Side-chain changes in a nanobody against SpaK

The target was the surface presentation of antigens protein SpaK from Pandoraea: MNYDVATLVRNTLSMLGCDQQRVSDFDNHSTITLSFFRTPDINILEIDGNIWFHSIFDFRDFDEIKSRSNEIIKIMMTPYEWSLSRSIGLTAGNEQIEQLAVINPEYLNGRTNLCEALQDFYQHLKEIIQPS

The starting nanobody, numbered sequentially rather than by an antibody scheme, was: QVKLEESGGGSVQTGGSLRLTCAASGRDLNIYAMGWFRQAPGKEREFVSGITLSDGRTGYADSVKGRFTISRDNAKNTVDLQMNSLKPEDTAIYYCAANQDEDGVFFFGIDLYWGQGTQVTVSS

A model of the two together, with the target as the first chain:
Amino acid sequence: MNYDVATLVRNTLSMLGCDQQRVSDFDNHSTITLSFFRTPDINILEIDGNIWFHSIFDFRDFDEIKSRSNEIIKIMMTPYEWSLSRSIGLTAGNEQIEQLAVINPEYLNGRTNLCEALQDFYQHLKEIIQPS
Amino acid sequence: QVKLEESGGGSVQTGGSLRLTCAASGRDLNIYAMGWFRQAPGKEREFVSGITLSDGRTGYADSVKGRFTISRDNAKNTVDLQMNSLKPEDTAIYYCAANQDEDGVFFFGIDLYWGQGTQVTVSS
Repeated sequence: MNYDVATLVRNTLSMLGCDQQRVSDFDNHSTITLSFFRTPDINILEIDGNIWFHSIFDFRDFDEIKSRSNEIIKIMMTPYEWSLSRSIGLTAGNEQIEQLAVINPEYLNGRTNLCEALQDFYQHLKEIIQPS
Repeated sequence: QVKLEESGGGSVQTGGSLRLTCAASGRDLNIYAMGWFRQAPGKEREFVSGITLSDGRTGYADSVKGRFTISRDNAKNTVDLQMNSLKPEDTAIYYCAANQDEDGVFFFGIDLYWGQGTQVTVSS
């Protein structure tokens, strides 16, 4: 089964009353990007029939990351029923951190929006990046 | 903390008008957007209208476009929702919302505050 990611996102932004000017590429179904003033972009992708949320950001200060390690571990352990793995993952890259989650297909059954999932992902992202 | 108080709810006949007011109070009121959601019995809460407090951009749910108008008074930290041509389908508890997250315009964000709600009833 295939779902129209652009339609899900459009419905989500409408239900949340979000400014449509922050969204790119609605007519291109490969990647949809939500852009924010201070927060890293959230990319919404369809890969092999699955919906992914993906953000990339810098952890420039290792001492800040180390000083917040207990807090960050607690954030990383937060469960999300909409996530296929039940969690939101962090992966280290070359001088960057990636936050990602795959939407559980069972969560999508009968749904016309991604409000809970997208807001949880955004909240999780903000908590990871905020200074201590 | 932000506290929100709604007023102006009540009962009217189909085709009537009501004006809702929401007042924000508290310390450090860095509110970037305010607006209204509503919830009818047996239905999910839905967005009705919002307005940015910096530049006055407005948004409306399709079901209320052309009938409802949101406006702001930044000096008083209030927003008003003028509801015209009311229909029985507009019957709901109307909740004011405020967002302190500057990235979360209108209500996509983490610093959301909600009022207690005011009942609007539209009879046939």

Nothing here was measured; every structure and outcome is a computed prediction.

With D103I and F106H, the first candidate was predicted to grip the target far more loosely than the starting design, which served as the template. In the binder's CDR3, D103 had rested against target loop residues F36, F37 and R38 and hydrogen-bonded to T39 and the backbone from F37 to T39, while F106 lay on target G17. The candidate had no reliable pose. Isoleucine cannot accept those hydrogen bonds, a plausible cost, although F106H may have contributed.

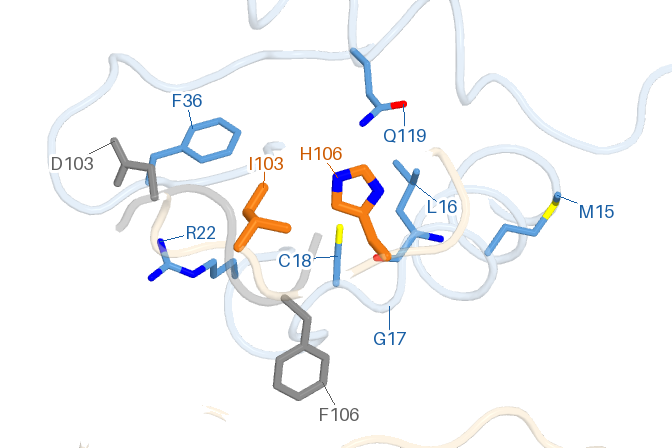
D103I and F106H are laid onto the template's pose near target G17 and F36, with old side chains gray, new ones orange and target residues blue. Each close-up shows one of several predicted models, with close polar atoms joined by dashes; some don't hold up in repeat predictions, and the text doesn't count them.

Once D101S and G109E were made in CDR3, the modelled interaction was severely undermined. Binder D101 had formed a hydrogen bond with target Y122 and a salt bridge with K126, while G109 grazed Q119 and Y122 on the same helix. No dependable pose emerged. Serine gave up the charge, and glutamate may have crowded the helix.

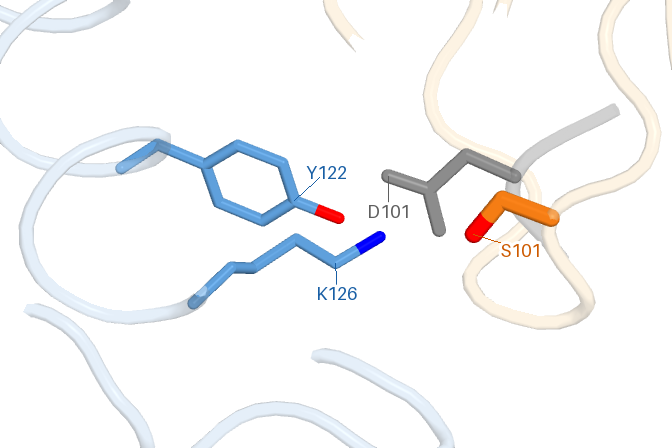
D101S is shown with target Y122 and K126.

The predicted consequence of R57V and D101P was greatly weakened binding. Binder R57, in CDR2, had paired with target D19, and binder D101 with target K126. The candidate could not be placed with confidence, but neither new side chain can form a salt bridge, and proline may also have distorted CDR3.

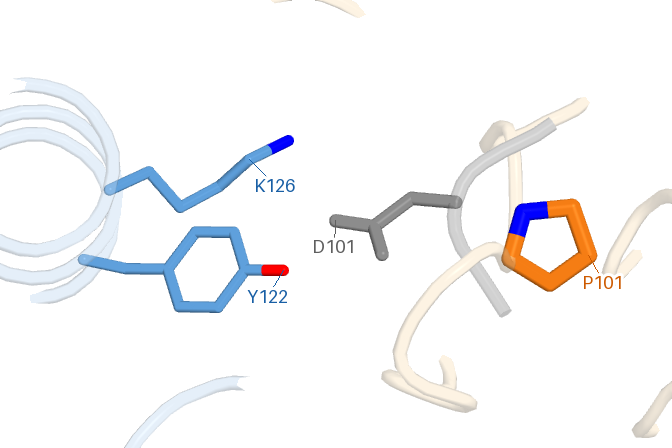
D101P is shown with target Y122 and K126.

As I read the prediction, D103L with V105S was a large loss for binding. Binder V105 had only brushed target G17, C18 and D19, whereas D103 had been hydrogen-bonded into the target loop around R38. That made leucine the likelier culprit, though there was no trustworthy pose to check.

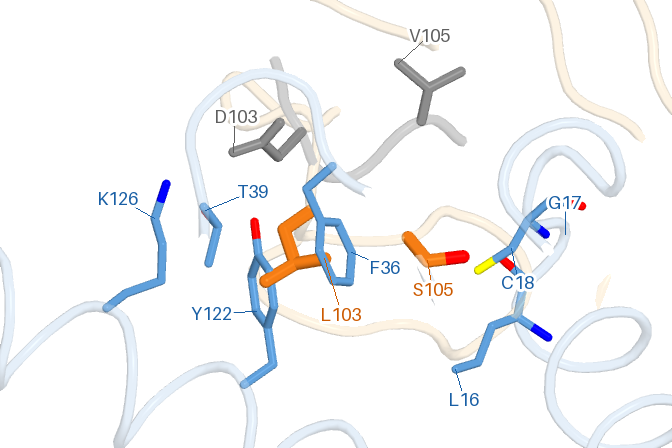
D103L and V105S are laid onto the template's pose near target C18, F36 and T39.

With V105E and F106H, the binder was expected to hold the target more loosely than the template did. Both original residues had sat by target G17, and their replacements could not be reliably located. Glutamate may have been repelled by target D19, or histidine may have covered G17 less well than phenylalanine.

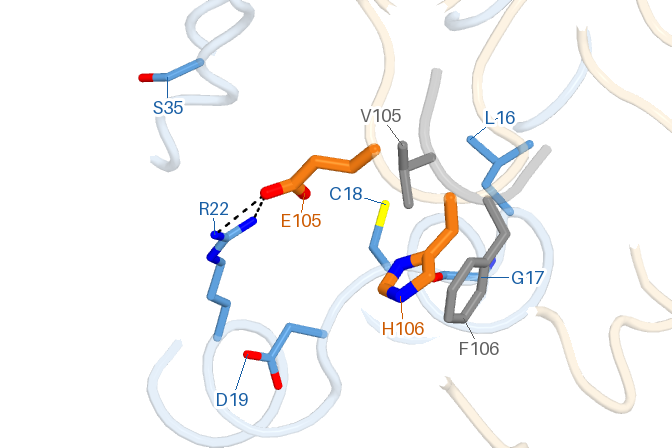
V105E and F106H appear beside target G17, C18 and D19.

Once F107W and L112Y were made in CDR3, the computed interaction was weakened. Binder F107 had lightly touched target L16 and Q119, and L112 had no lasting target contact. With the new pose uncertain, these sparse contacts did not explain the loss.

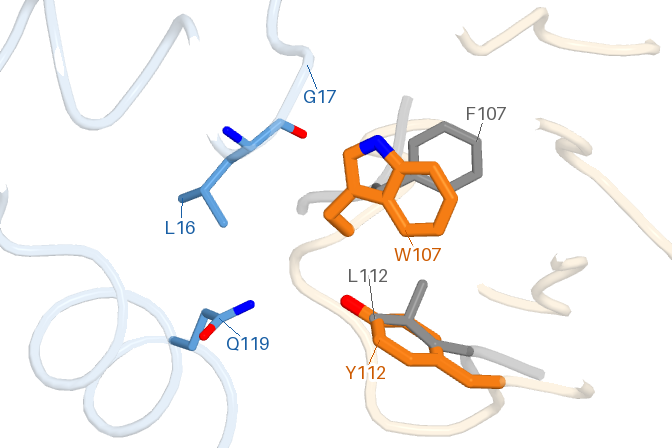
F107W and L112Y are shown with target L16, G17 and Q119.

The consequence of F108M and G109I was weaker predicted binding. The ring of binder F108 had nestled among target L16, C18, F36, L118 and Y122, a largely hydrophobic patch. No convincing pose was found. Flexible methionine may have filled the patch less well, or branched isoleucine may not have fitted where glycine had.

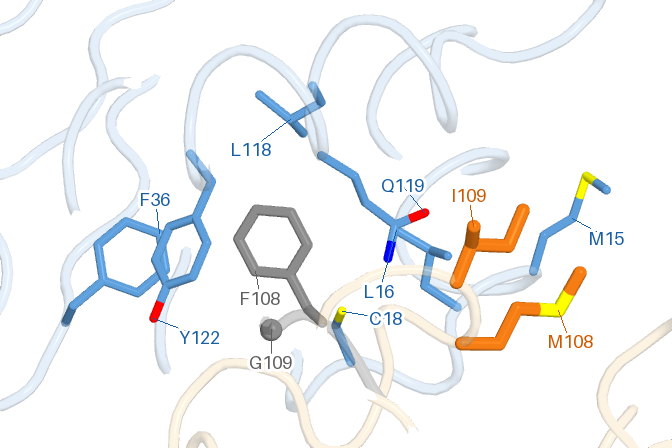
F108M and G109I are laid onto the template's pose near target L16, F36 and Y122.

To my eye, L112M was a non-event for predicted binding. Neither leucine nor methionine kept a steady hold on the target, so this swap of hydrophobic side chains probably had little to act on. The starting design remained the template.

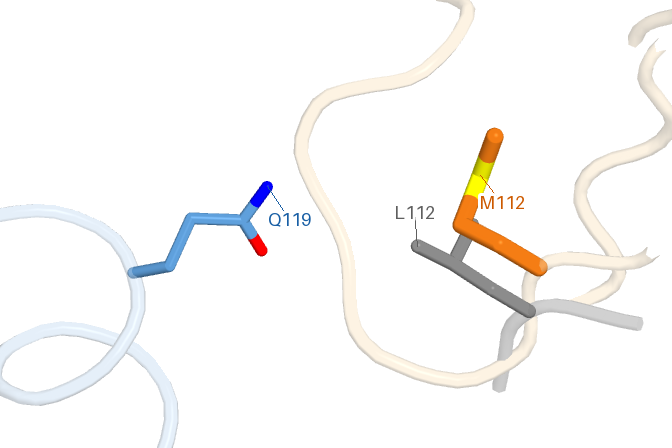
L112M is shown with target Q119.

With D103I and I110H, the modelled grip was looser than the template's. Binder I110, in CDR3, had leaned on target Q123 and K126. The candidate lacked a reliable pose. Losing the hydrogen bonds of binder D103 was again a plausible cause, and histidine's share could not be separated.

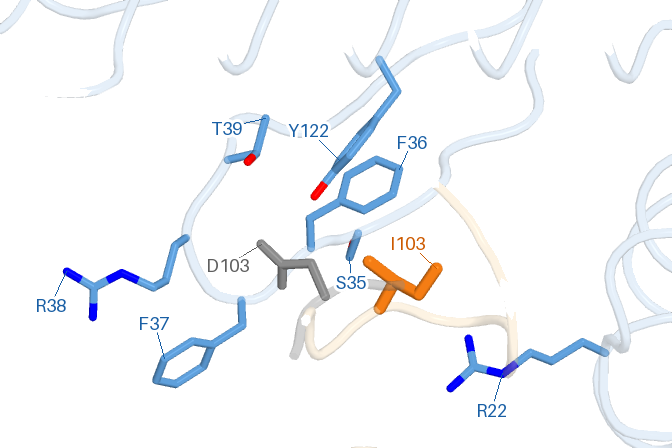
D103I appears beside target F36, F37, R38 and T39.

Once D103E and V105S were made, the predicted interaction was strengthened. Binder E103 kept hydrogen bonds to the backbone of target F37 and R38, packed against F36, R38 and T39, and bonded to target R22 through its own backbone, though the bonds to T39 were lost. Binder S105 settled against target C18 and hydrogen-bonded to the D19 backbone, which valine's side chain cannot do. Since V105S had also accompanied D103L, the contrast suggested that position 103 needed a carboxylate more than a hydrophobic group. Either change could have supplied the gain, and both entered the template.

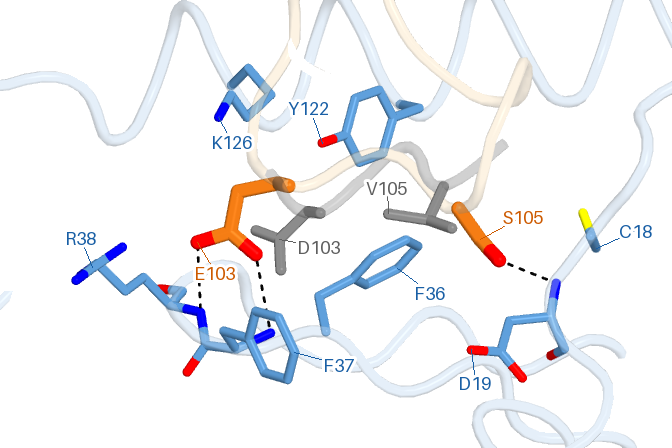
D103E and V105S are shown with target C18, D19, F37 and R38.

The computed consequence of F108Q was much weaker binding. In the new template, binder F108 had touched target L16, C18, F36, L118, Q119 and Y122; with glutamine, no credible pose remained. This lone change suggested that a polar amide was a poor substitute for the ring in that hydrophobic patch.

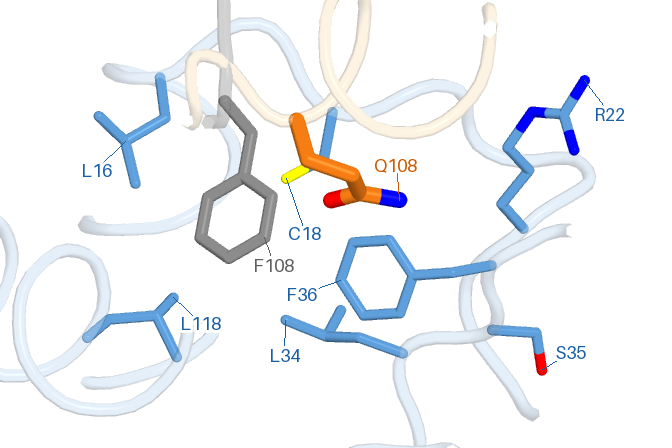
F108Q appears among target L16, C18, F36 and L118.

The way I saw it, F107L was a gain for predicted binding. The backbone of binder F107 had hydrogen-bonded to that of target L16, and L107 bonded to G17 instead. Binder framework residue F47 gained a backbone hydrogen bond with target M15, and binder S105 a hydrogen bond to target R22. The smaller side chain perhaps let the main chains settle together. F107L was carried forward.

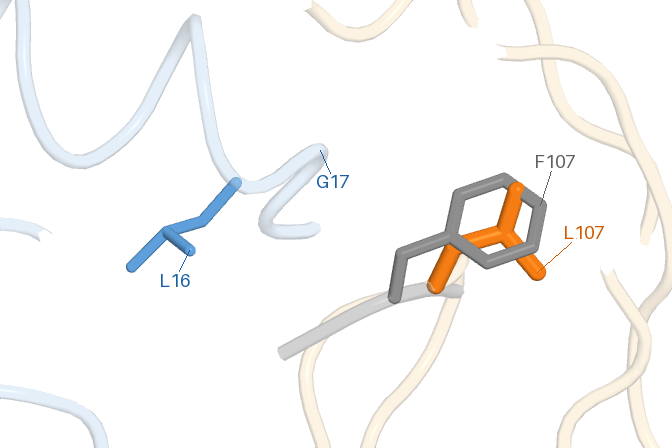
F107L is shown with target L16 and G17.

With E102Q and F108I, the binder was predicted to hold on far more loosely than the template. In CDR3, E102 had formed a salt bridge with target R38, whereas neutral Q102 rested on F36. Binder I108 reached only L16 of the target's hydrophobic patch. The pose shifted: binder Y32 and D101 picked up target F37, but hydrogen bonds from binder E44 and F47 to target N113 and M15, respectively, disappeared. The loss of the ring may have unseated the loop, though neither change was isolated.

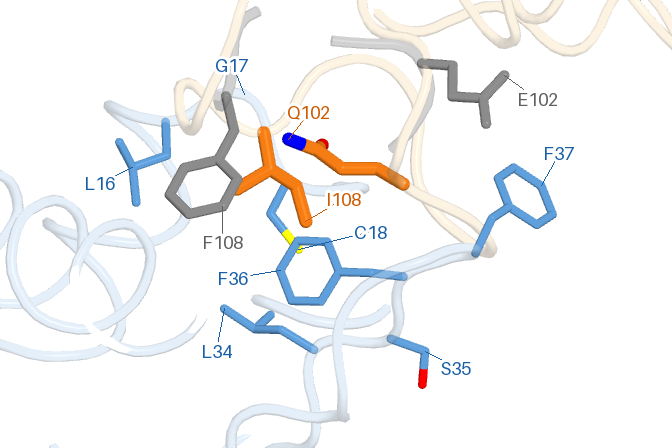
F108I and E102Q appear with target L16, F36 and F37.

Once E102D and I110S were made, the modelled interaction was greatly strengthened. Binder D102 traded the salt bridge with target R38 for a hydrogen bond from its own backbone, and packed against target F37. Binder S110 let go of target K126, stayed against Y122 and Q123, and added a hydrogen bond to Q123, whose amide plausibly suited a small hydroxyl. Binder D101 lost its bond to target Y122 but took up a salt bridge with R38, and binder E103 gained a backbone bond with target F37. The credit could not be divided, and both changes joined the template.

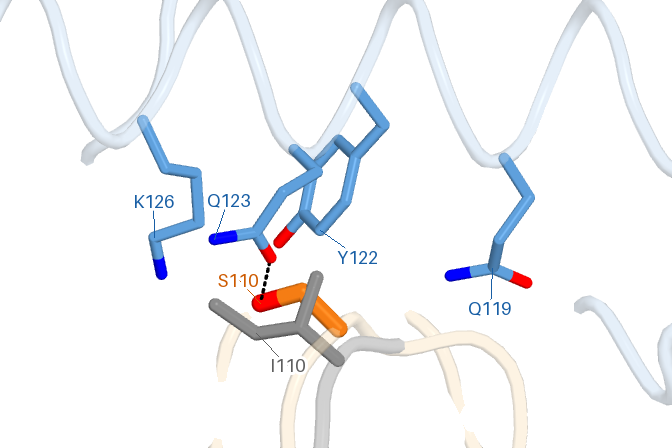
I110S is shown with target Y122, Q123 and K126.

The expected consequence of D102N was sharply weakened binding. Binder D102 had touched target F37 and R38, and the candidate gave no dependable pose. Asparagine is nearly the same size but neutral, so negative charge near R38 may have mattered even without a direct salt bridge.

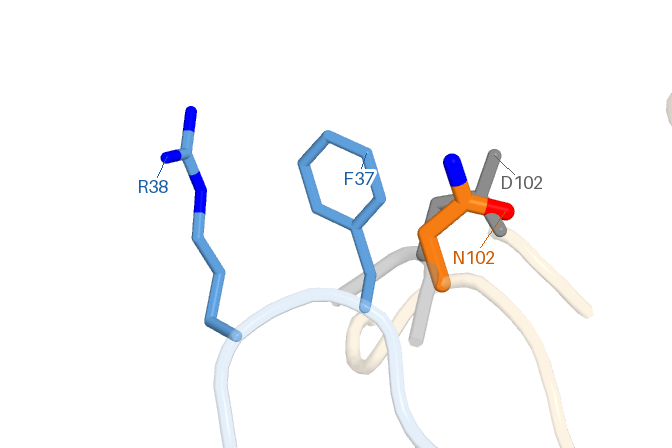
D102N appears beside target F37 and R38.

In my reading, S105F with D111I was a heavy loss for computed binding. Binder S105 had by then rested on target F36, and F105 reached C18, R22 and L34 as well. In CDR3, D111 had skimmed target Q123, while I111 found no steady partner. Meanwhile, binder framework residues F37, E44 and E46 lost their respective contacts with target L16, N113 and M15. The bulky ring may have gained local packing at the framework's expense, though D111I could also have been responsible.

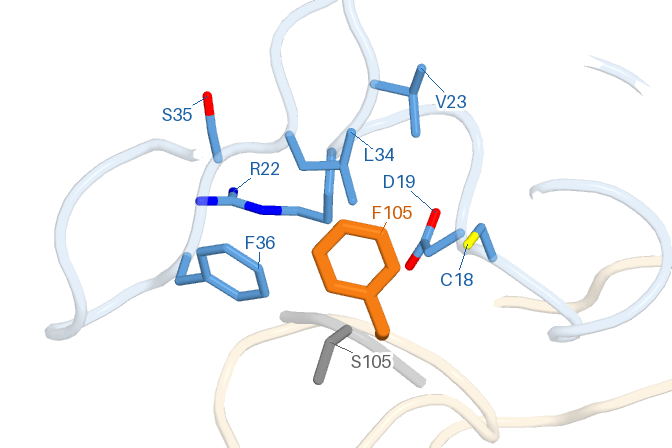
S105F is shown with target C18, R22, L34 and F36.

With S105H and G109N, the predicted grip was far looser than the template's. Binder S105 had lain against target F36, and the backbone of G109 had hydrogen-bonded to target Q119. No reliable pose was obtained, so crowding by either larger side chain remained only an inference.

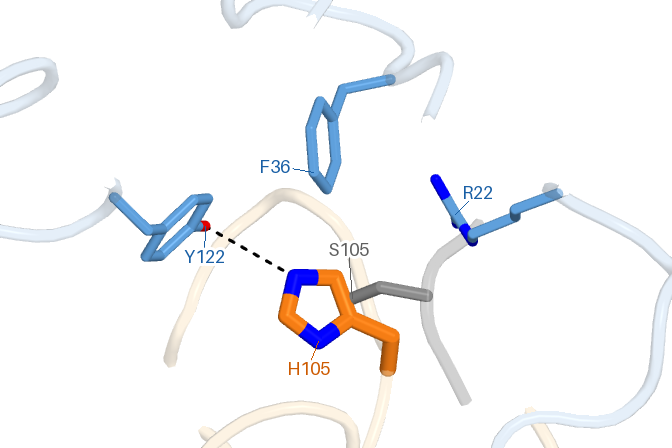
S105H appears with target R22, F36 and Y122.

Once F108L was made, the computed interaction was badly undermined. Binder F108 had fitted among target L16, C18, L34, F36, Q119 and Y122, with a backbone bond to G17. Leucine yielded no convincing pose, suggesting that hydrophobicity alone could not replace the size and flat shape of the ring.

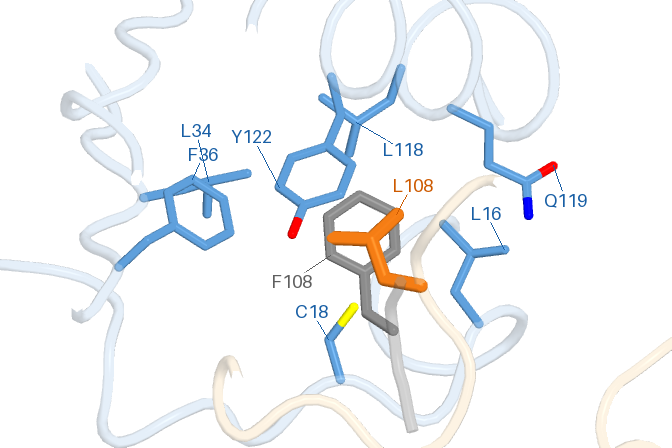
F108L is shown among target L16, C18, F36 and Y122.

The best design carried E102D, D103E, V105S, F107L and I110S, had a confidently modelled interface, and was predicted to bind far better than the start: QVKLEESGGGSVQTGGSLRLTCAASGRDLNIYAMGWFRQAPGKEREFVSGITLSDGRTGYADSVKGRFTISRDNAKNTVDLQMNSLKPEDTAIYYCAANQDDEGSFLFGSDLYWGQGTQVTVSS

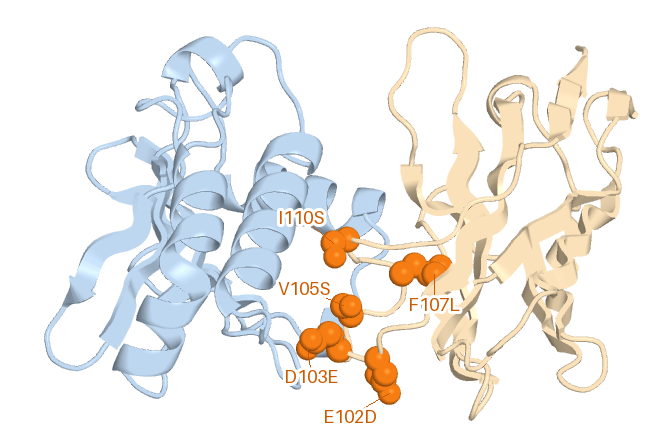
The final complex shows the target in pale blue and the binder in pale orange, with side chains that differ from the start as orange spheres.

Against this target, the predictions favored a CDR3 with phenylalanine at 108, seated in the target's hydrophobic patch around L16, F36 and Y122. They also favored acidic residues at binder positions 101 to 103, with D101 and E103 pairing with target R38 and K126, and E103 bonding to the target backbone from F37 to T39. Around these anchors, the preferred binder had leucine at 107, glycine at 109 and serines at 105 and 110, although each serine arrived with another change. Binder R57 paired with target D19, and framework residues F37, E44, E46 and F47 added support at target M15 to G17 and N113.

The predictions argued most directly against replacing binder F108 or neutralizing D102. Paired changes also cautioned against hydrophobic residues at 103, loss of the acid at 101, and larger side chains at 105 or 109.